Swaps in a nanobody against deoxyribonuclease I

The target is deoxyribonuclease I from Gammaproteobacteria: MDFKAKKVMPRPSIRGMIARTYFYMSKQYNLRLSRQDQQLYQAWNKTYPVQEWERQRNQRVACVMGRGNEFVGPVNLKSCS

The starting nanobody, numbered sequentially along its chain, is: QVQLVESGGGLVQPGGSLRLSCAASRSLSDFLTMGWYRQAPGKERESVASHDHMTGTDYADSVKGRFTISRDNAKNTVYLQMNSLKPEDTAVYYCTTTLWTTTGKSWGQGTQVTVSS

Backbone model:
Amino acid sequence: MDFKAKKVMPRPSIRGMIARTYFYMSKQYNLRLSRQDQQLYQAWNKTYPVQEWERQRNQRVACVMGRGNEFVGPVNLKSCS
Amino acid sequence: QVQLVESGGGLVQPGGSLRLSCAASRSLSDFLTMGWYRQAPGKERESVASHDHMTGTDYADSVKGRFTISRDNAKNTVYLQMNSLKPEDTAVYYCTTTLWTTTGKSWGQGTQVTVSS
């Protein structure tokens, strides 16, 4: 999704997570991104680094889904049980 | 950081074949793009073959039908199969990659390919 072309920008607090979610979706499901979108998300990933709430969310999702988002960080599936 | 080591270059006669290898220091799944560039003496470096996860595989017009990029994920290795080689293919061949998460290309040291009768 090209947020700039639609002139709608998400809140800064979630931009990093949006970028990392698009990397995951593109890699896992071959979701296509323009080069401009790829560059935007690379910039957001750098500007808005992973915070603790996102790591915790990633771990919780991984426990339910069996895998997490590698672009956020590692997960511990053994600790789920 | 990414380290890339090319191998498989050498001297070959016109019409011959050669397979270049590029060993990566990390999983190939970390790369958004993987590709090969070449630089002949006195010329600028040019793209030969590339694979972009989102847009697919692309080749320079001068090598289409003769060169094939491929990979072995278990060995973390990218290949360039070069068939029907011509003297104009003589160059130093460089492996290059980009990561999903950051801009900028990583480059290997290069391997020499010489096509001469």

All structures and binding effects here are computed predictions rather than measurements.

Step 1. Does swapping the binder's Ser29 to Gln, in CDR1, hurt or help binding?

Prediction: It hurts, so the starting design stays. Ser29 hydrogen-bonds through its backbone to the target's Lys27. Glutamine keeps that backbone, yet the binder no longer docks reliably, perhaps because the longer side chain fits poorly.

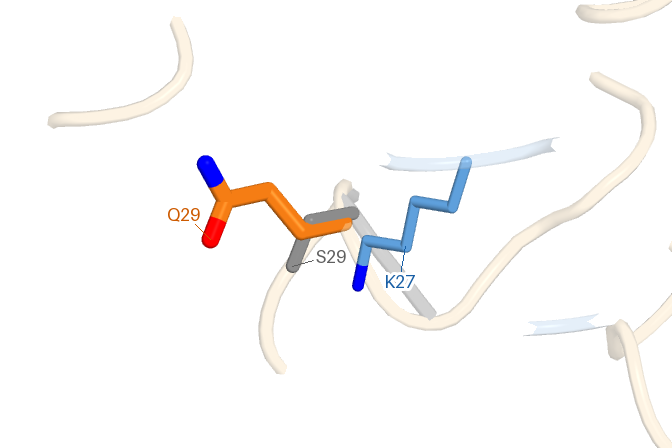
Ser29 to Gln beside Lys27, with the old side chain gray, the new one orange and target residues blue. The close-ups each come from a single predicted structure, whose polar contacts are dashed; some don't hold up in repeat predictions, and the text doesn't count them.

Step 2. How do Thr55 to Ala in CDR2, with Leu99 to Val and Thr102 to Ser in CDR3, look for binding?

Prediction: Poor; binding deteriorates, and the swaps are dropped. Thr55 has no lasting contact, Leu99 grazes the target's Gln42, and Thr102's backbone hydrogen-bonds to that glutamine. With all three trimmed, the placement becomes uncertain, and no single swap can be blamed.

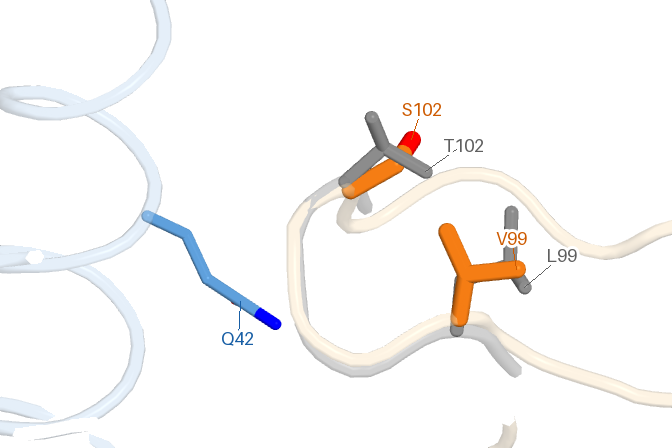
Thr102 to Ser and Leu99 to Val, with the target's Gln42.

Step 3. Do Ser29 to Ala, Leu99 to Met and Trp100 to Leu make a better, worse or equivalent binder?

Prediction: A worse binder, which is set aside. Trp100, in CDR3, lies against the target's Ser26, Lys27 and Phe71, and its backbone bonds to Gln42. The variant finds no dependable position. Losing the broad ring is a plausible cause, though the other swaps may contribute.

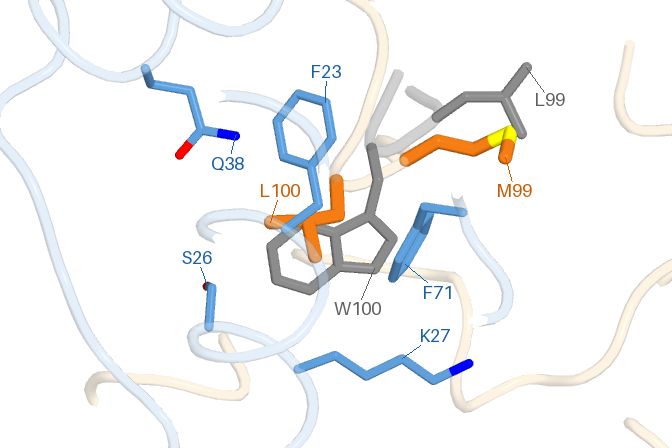
Trp100 to Leu and Leu99 to Met, with target residues including Lys27 and Phe71.

Step 4. Would Asp30 to Asn, Leu99 to Pro and Thr101 to Arg count as affinity maturation?

Prediction: No, they erode affinity and are not kept. Asn30, in CDR1, removes a negative charge near the target's Glu70. However, proline constrains CDR3, and arginine brings bulk and charge where Thr101 rests on the target's Phe23 and Phe71. Either might explain why no clear complex emerges.

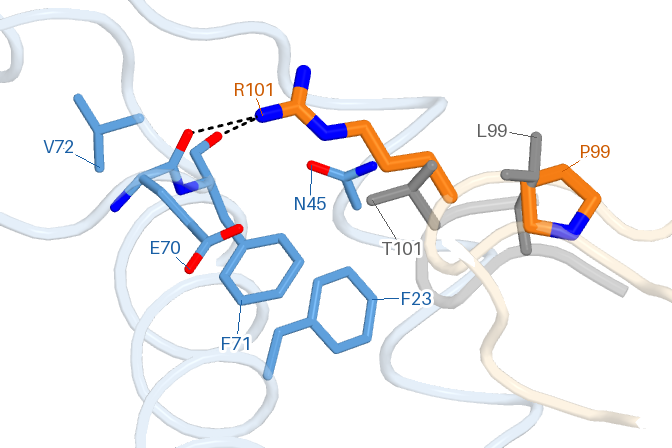
Thr101 to Arg and Leu99 to Pro, with target residues including Phe23 and Phe71.

Step 5. Does Leu32 to Phe, in CDR1, improve binding, or is it a liability?

Prediction: It's a liability, so leucine stays. Leu32 sits against the target's Gln38. With phenylalanine the docking is doubtful, suggesting that a rigid ring fits this spot less well.

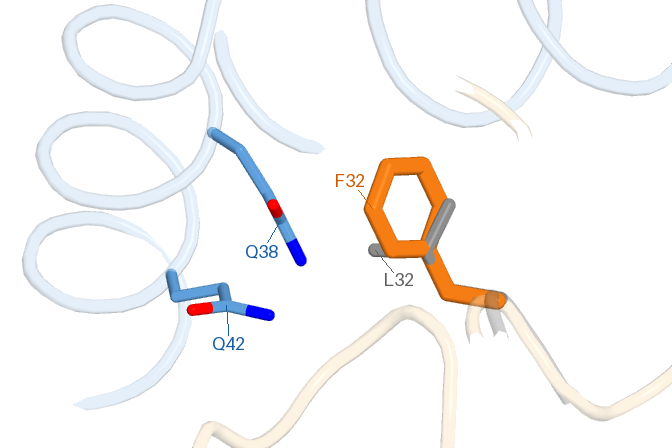
Leu32 to Phe, with the target's Gln38 and Gln42.

Step 6. Do Ser29 to Lys, Asp30 to Asn and Leu32 to Ala hurt or help?

Prediction: They hurt binding and are discarded. These CDR1 swaps put a positive charge near the target's Lys27 and shorten the side chain that meets its Gln38. Both could cost more than neutralizing Asp30 gains, but without a trustworthy model their effects cannot be separated.

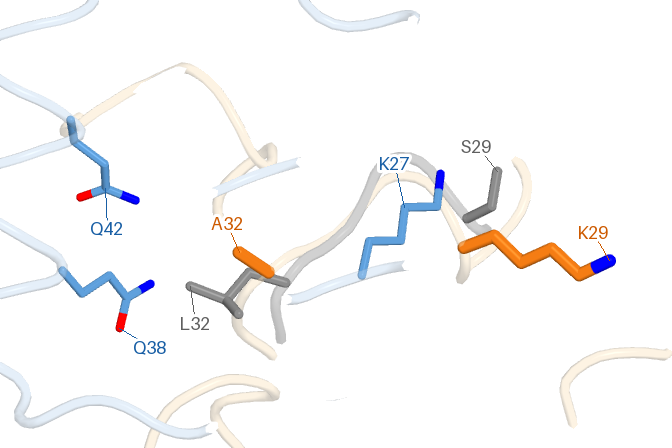
Ser29 to Lys and Leu32 to Ala, with the target's Lys27, Gln38 and Gln42.

Step 7. How does His53 to Phe, in CDR2, look for binding?

Prediction: Poor; binding weakens, and histidine remains. His53 leans on the target's Lys27 and hydrogen-bonds to its Asn30. Phenylalanine offers a ring with no polar group, which may be why the binder fails to settle.

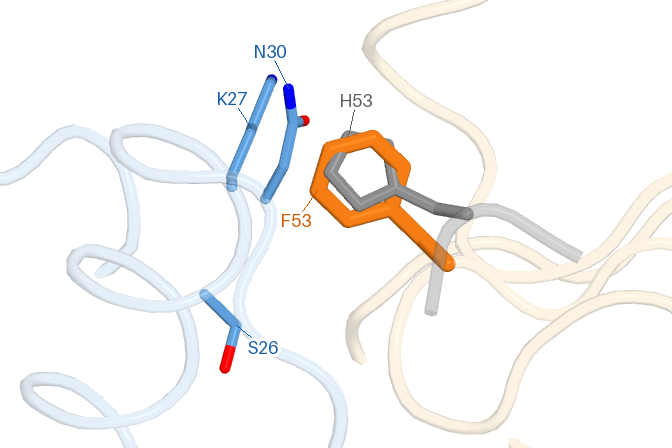
His53 to Phe, with the target's Ser26, Lys27 and Asn30.

Step 8. Does Asp30 to Val give a better, worse or equivalent binder?

Prediction: A worse binder, so the starting design stands. Valine removes the like charge near the target's Glu70, yet leaves the binding mode unresolved. The contacts do not explain this loss.

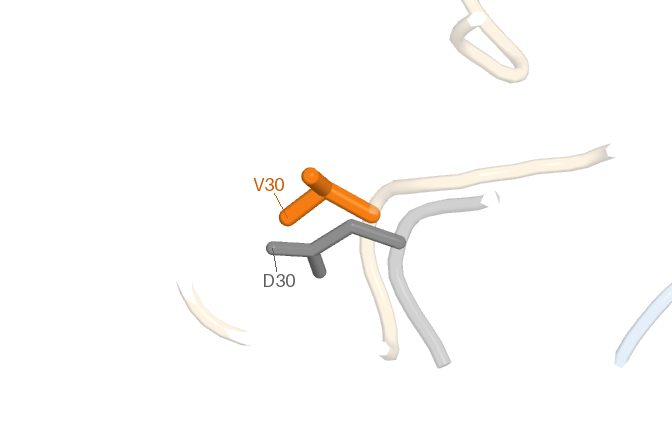
Asp30 to Val, with no target residue near enough to draw.

Step 9. Would Thr101 to Val, Thr102 to Ser and Thr103 to Ile mature affinity?

Prediction: No, affinity falls, and the threonines stay. Thr101 touches the target's Phe23 and Phe71, while Thr102 and Thr103 meet its Gln42. The greasier CDR3 yields no convincing fit, possibly because the lost hydroxyls help shape the loop.

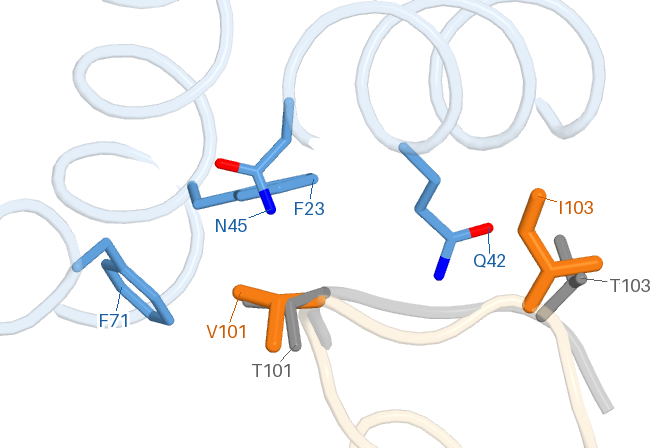
Thr101 to Val and Thr103 to Ile, with target residues including Phe23, Gln42 and Phe71.

Step 10. Does Trp100 to Phe improve binding, or is it a liability?

Prediction: Neither; it's about neutral, and tryptophan is retained. Phenylalanine preserves the packing against the target's Lys27 and Phe71 and the backbone bond to Gln42. It loses Ser26 but adds a backbone bond to Gln38, so a smaller aromatic ring seems sufficient.

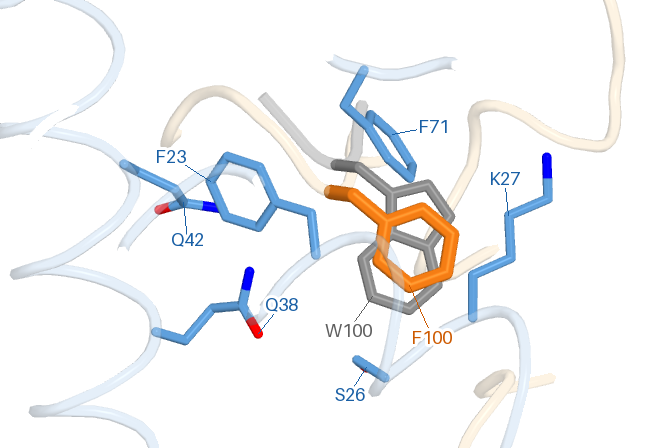
Trp100 to Phe, with target residues including Lys27, Gln42 and Phe71.

Step 11. Does Met54 to Ile, in CDR2, hurt or help?

Prediction: It helps binding greatly, giving the best design so far. Methionine only brushes the target's Ser26, Leu31, Arg32, Leu33 and Gln38, whereas isoleucine nestles against Asn30, Leu31 and Arg32. Its compact, branched side chain probably seats more firmly on this loop than a long, flexible one.

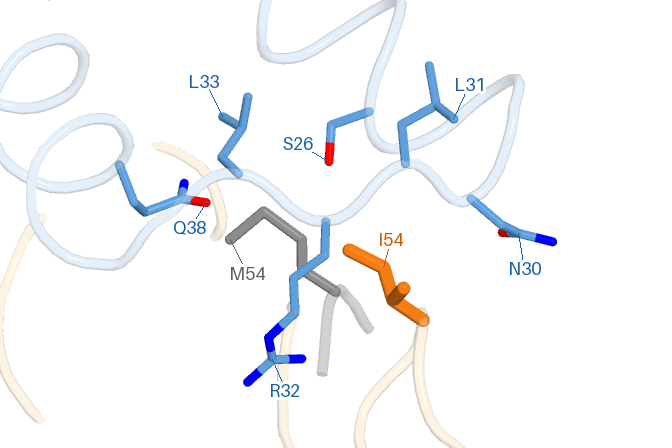
Met54 to Ile, with target residues including Asn30, Leu31 and Arg32.

Step 12. On the Ile54 design, how does Asp52 to Asn, in CDR2, look for binding?

Prediction: Very poor; binding deteriorates sharply, and the swap is rejected. Asp52 forms a salt bridge with the target's Arg32. Neutral asparagine cannot, and the docking becomes unreliable, suggesting that this arrangement depends on the charge pair.

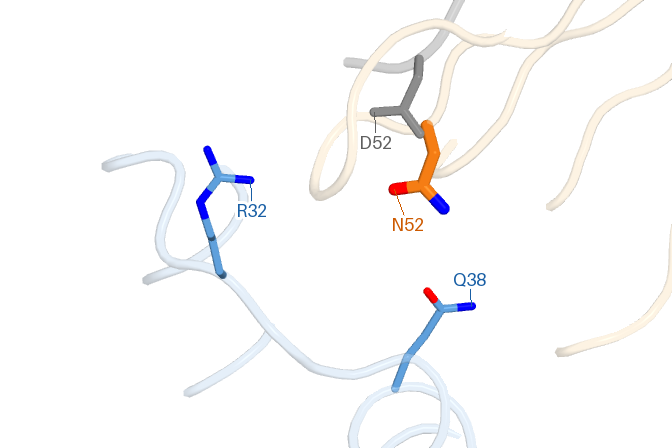
Asp52 to Asn, with the target's Arg32 and Gln38.

Step 13. Do Phe31 to Leu in CDR1, Asp58 to Glu in CDR2 and Leu99 to Gly make a better, worse or equivalent binder?

Prediction: A far worse binder, so the Ile54 design stays. Phe31 and Asp58 make no persistent contact, and Leu99 only skims the target's Gln42. The contacts do not account for the loss of a well-defined complex.

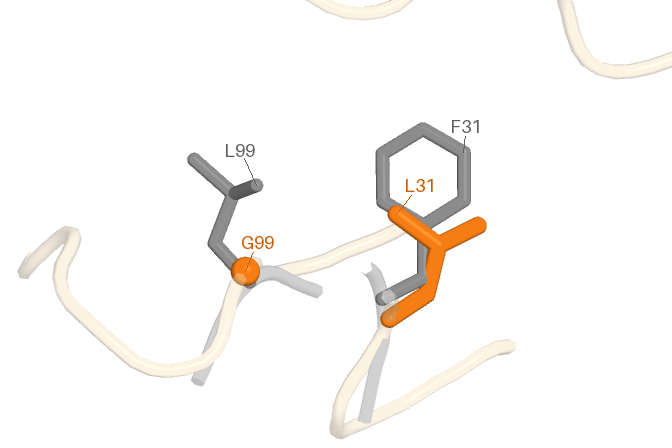
Leu99 to Gly and Phe31 to Leu, with no target residue near enough to draw.

Step 14. Would Asp52 to Asn, His53 to Tyr and Thr57 to Ile, all in CDR2, mature affinity?

Prediction: Yes, affinity rises, and all three join the best design so far. The binder shifts on the target. Asn52 trades the Arg32 salt bridge for a hydrogen bond to the target's Gln38. Tyr53 still lies on the target's Lys27, giving up histidine's bonds to Asn30 and the Lys27 backbone while its own backbone bonds to Arg32. Ile57 makes no regular contact.

The binder's Ile54 leaves the target's Arg32, reaches Phe23 and pairs backbone to backbone with Leu33. Binder Leu32 gains packing on target Gln38, while binder Trp100 loses Ser26 and a backbone bond to Gln38. Since Asn52 alone is predicted to be harmful, it probably suits only this shifted arrangement.

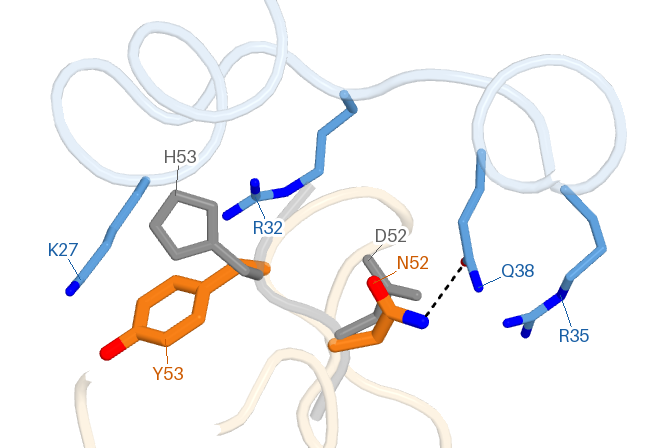
His53 to Tyr and Asp52 to Asn, with the old binder overlaid on the new pose and the target's Lys27, Arg32, Arg35 and Gln38.

Step 15. Do Met34 to Ala in CDR1, Asp58 to Lys and Leu99 to Gly improve binding, or are they a liability?

Prediction: They improve binding and are carried forward. Positions 34 and 58 still lack stable contacts, and Gly99, like leucine, just grazes the target's Gln42. The binder's Ser29 gains another hydrogen bond to the target's Lys27, hinting at an indirect adjustment of the loops. Gly99 also appears in step 13, so it is no benefit in every setting.

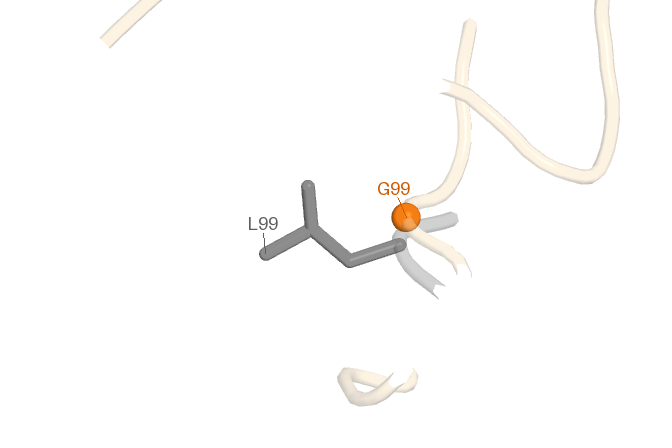
Leu99 to Gly, with no target residue near enough to draw.

Step 16. Do Phe31 to Leu, Ile54 to Met and, in CDR3, Gly104 to Asp hurt or help?

Prediction: They hurt binding and are dropped. Met54 keeps isoleucine's contacts with the target's Phe23, Leu33 and Gln38 and adds Ser26, while the binder's Thr55 reaches Gln38. Positions 31 and 104 stay out of steady contact. The added contacts do not explain the decline. Step 11 makes methionine a suspect, but the swaps are not separated here.

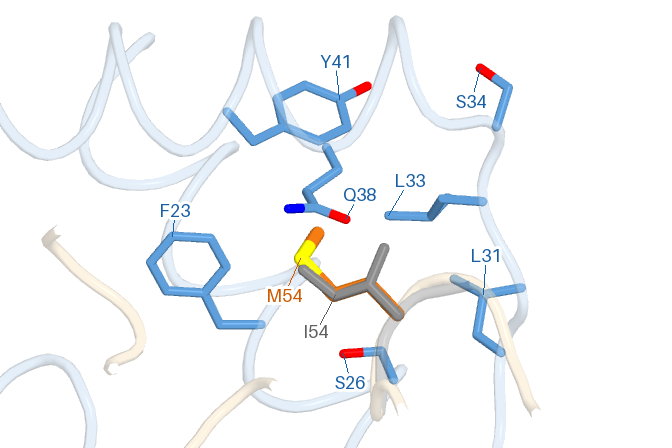
Ile54 to Met, with target residues including Phe23, Ser26, Leu33 and Gln38.

The best design overall comes from step 15 and is predicted to bind far better than the start, with a confidently modelled interface. It carries Ala34, Asn52, Tyr53, Ile54, Ile57, Lys58 and Gly99: QVQLVESGGGLVQPGGSLRLSCAASRSLSDFLTAGWYRQAPGKERESVASHNYITGIKYADSVKGRFTISRDNAKNTVYLQMNSLKPEDTAVYYCTTTGWTTTGKSWGQGTQVTVSS

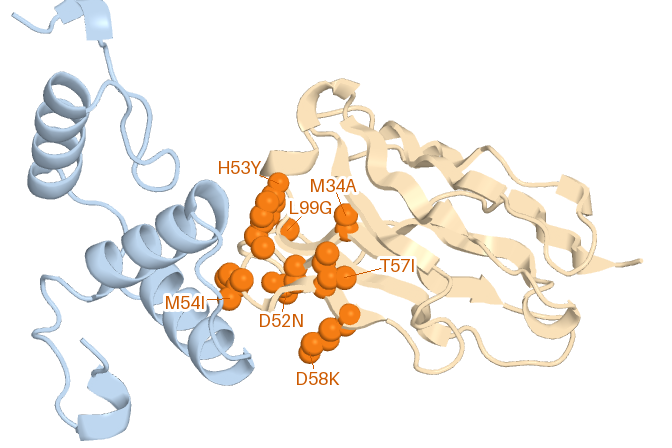
The final complex, with the target pale blue, the binder pale orange and side chains that differ from the start as orange spheres.

The predictions favor a binder that grips the target's Phe23, Lys27, Arg32, Leu33, Gln38, Gln42 and Phe71. The clearest preference is branched, hydrophobic isoleucine at binder position 54, against the target's Phe23, Leu33 and Gln38. Position 100 suits an aromatic ring against Lys27 and Phe71. Small, polar Ser29 bonds to Lys27, and aliphatic Leu32 rests on Gln38. Polar Asn52 and aromatic Tyr53 are favored as a set with Ile57, reaching Gln38, Lys27 and Arg32.

The predictions argue against removing the Asp52 salt bridge on its own and, in the starting design, against Gln29, Val30, Phe32 and Phe53. Leu31 and replacements of the CDR3 threonines appear only in combinations that fare worse, so they warrant caution without being individually condemned.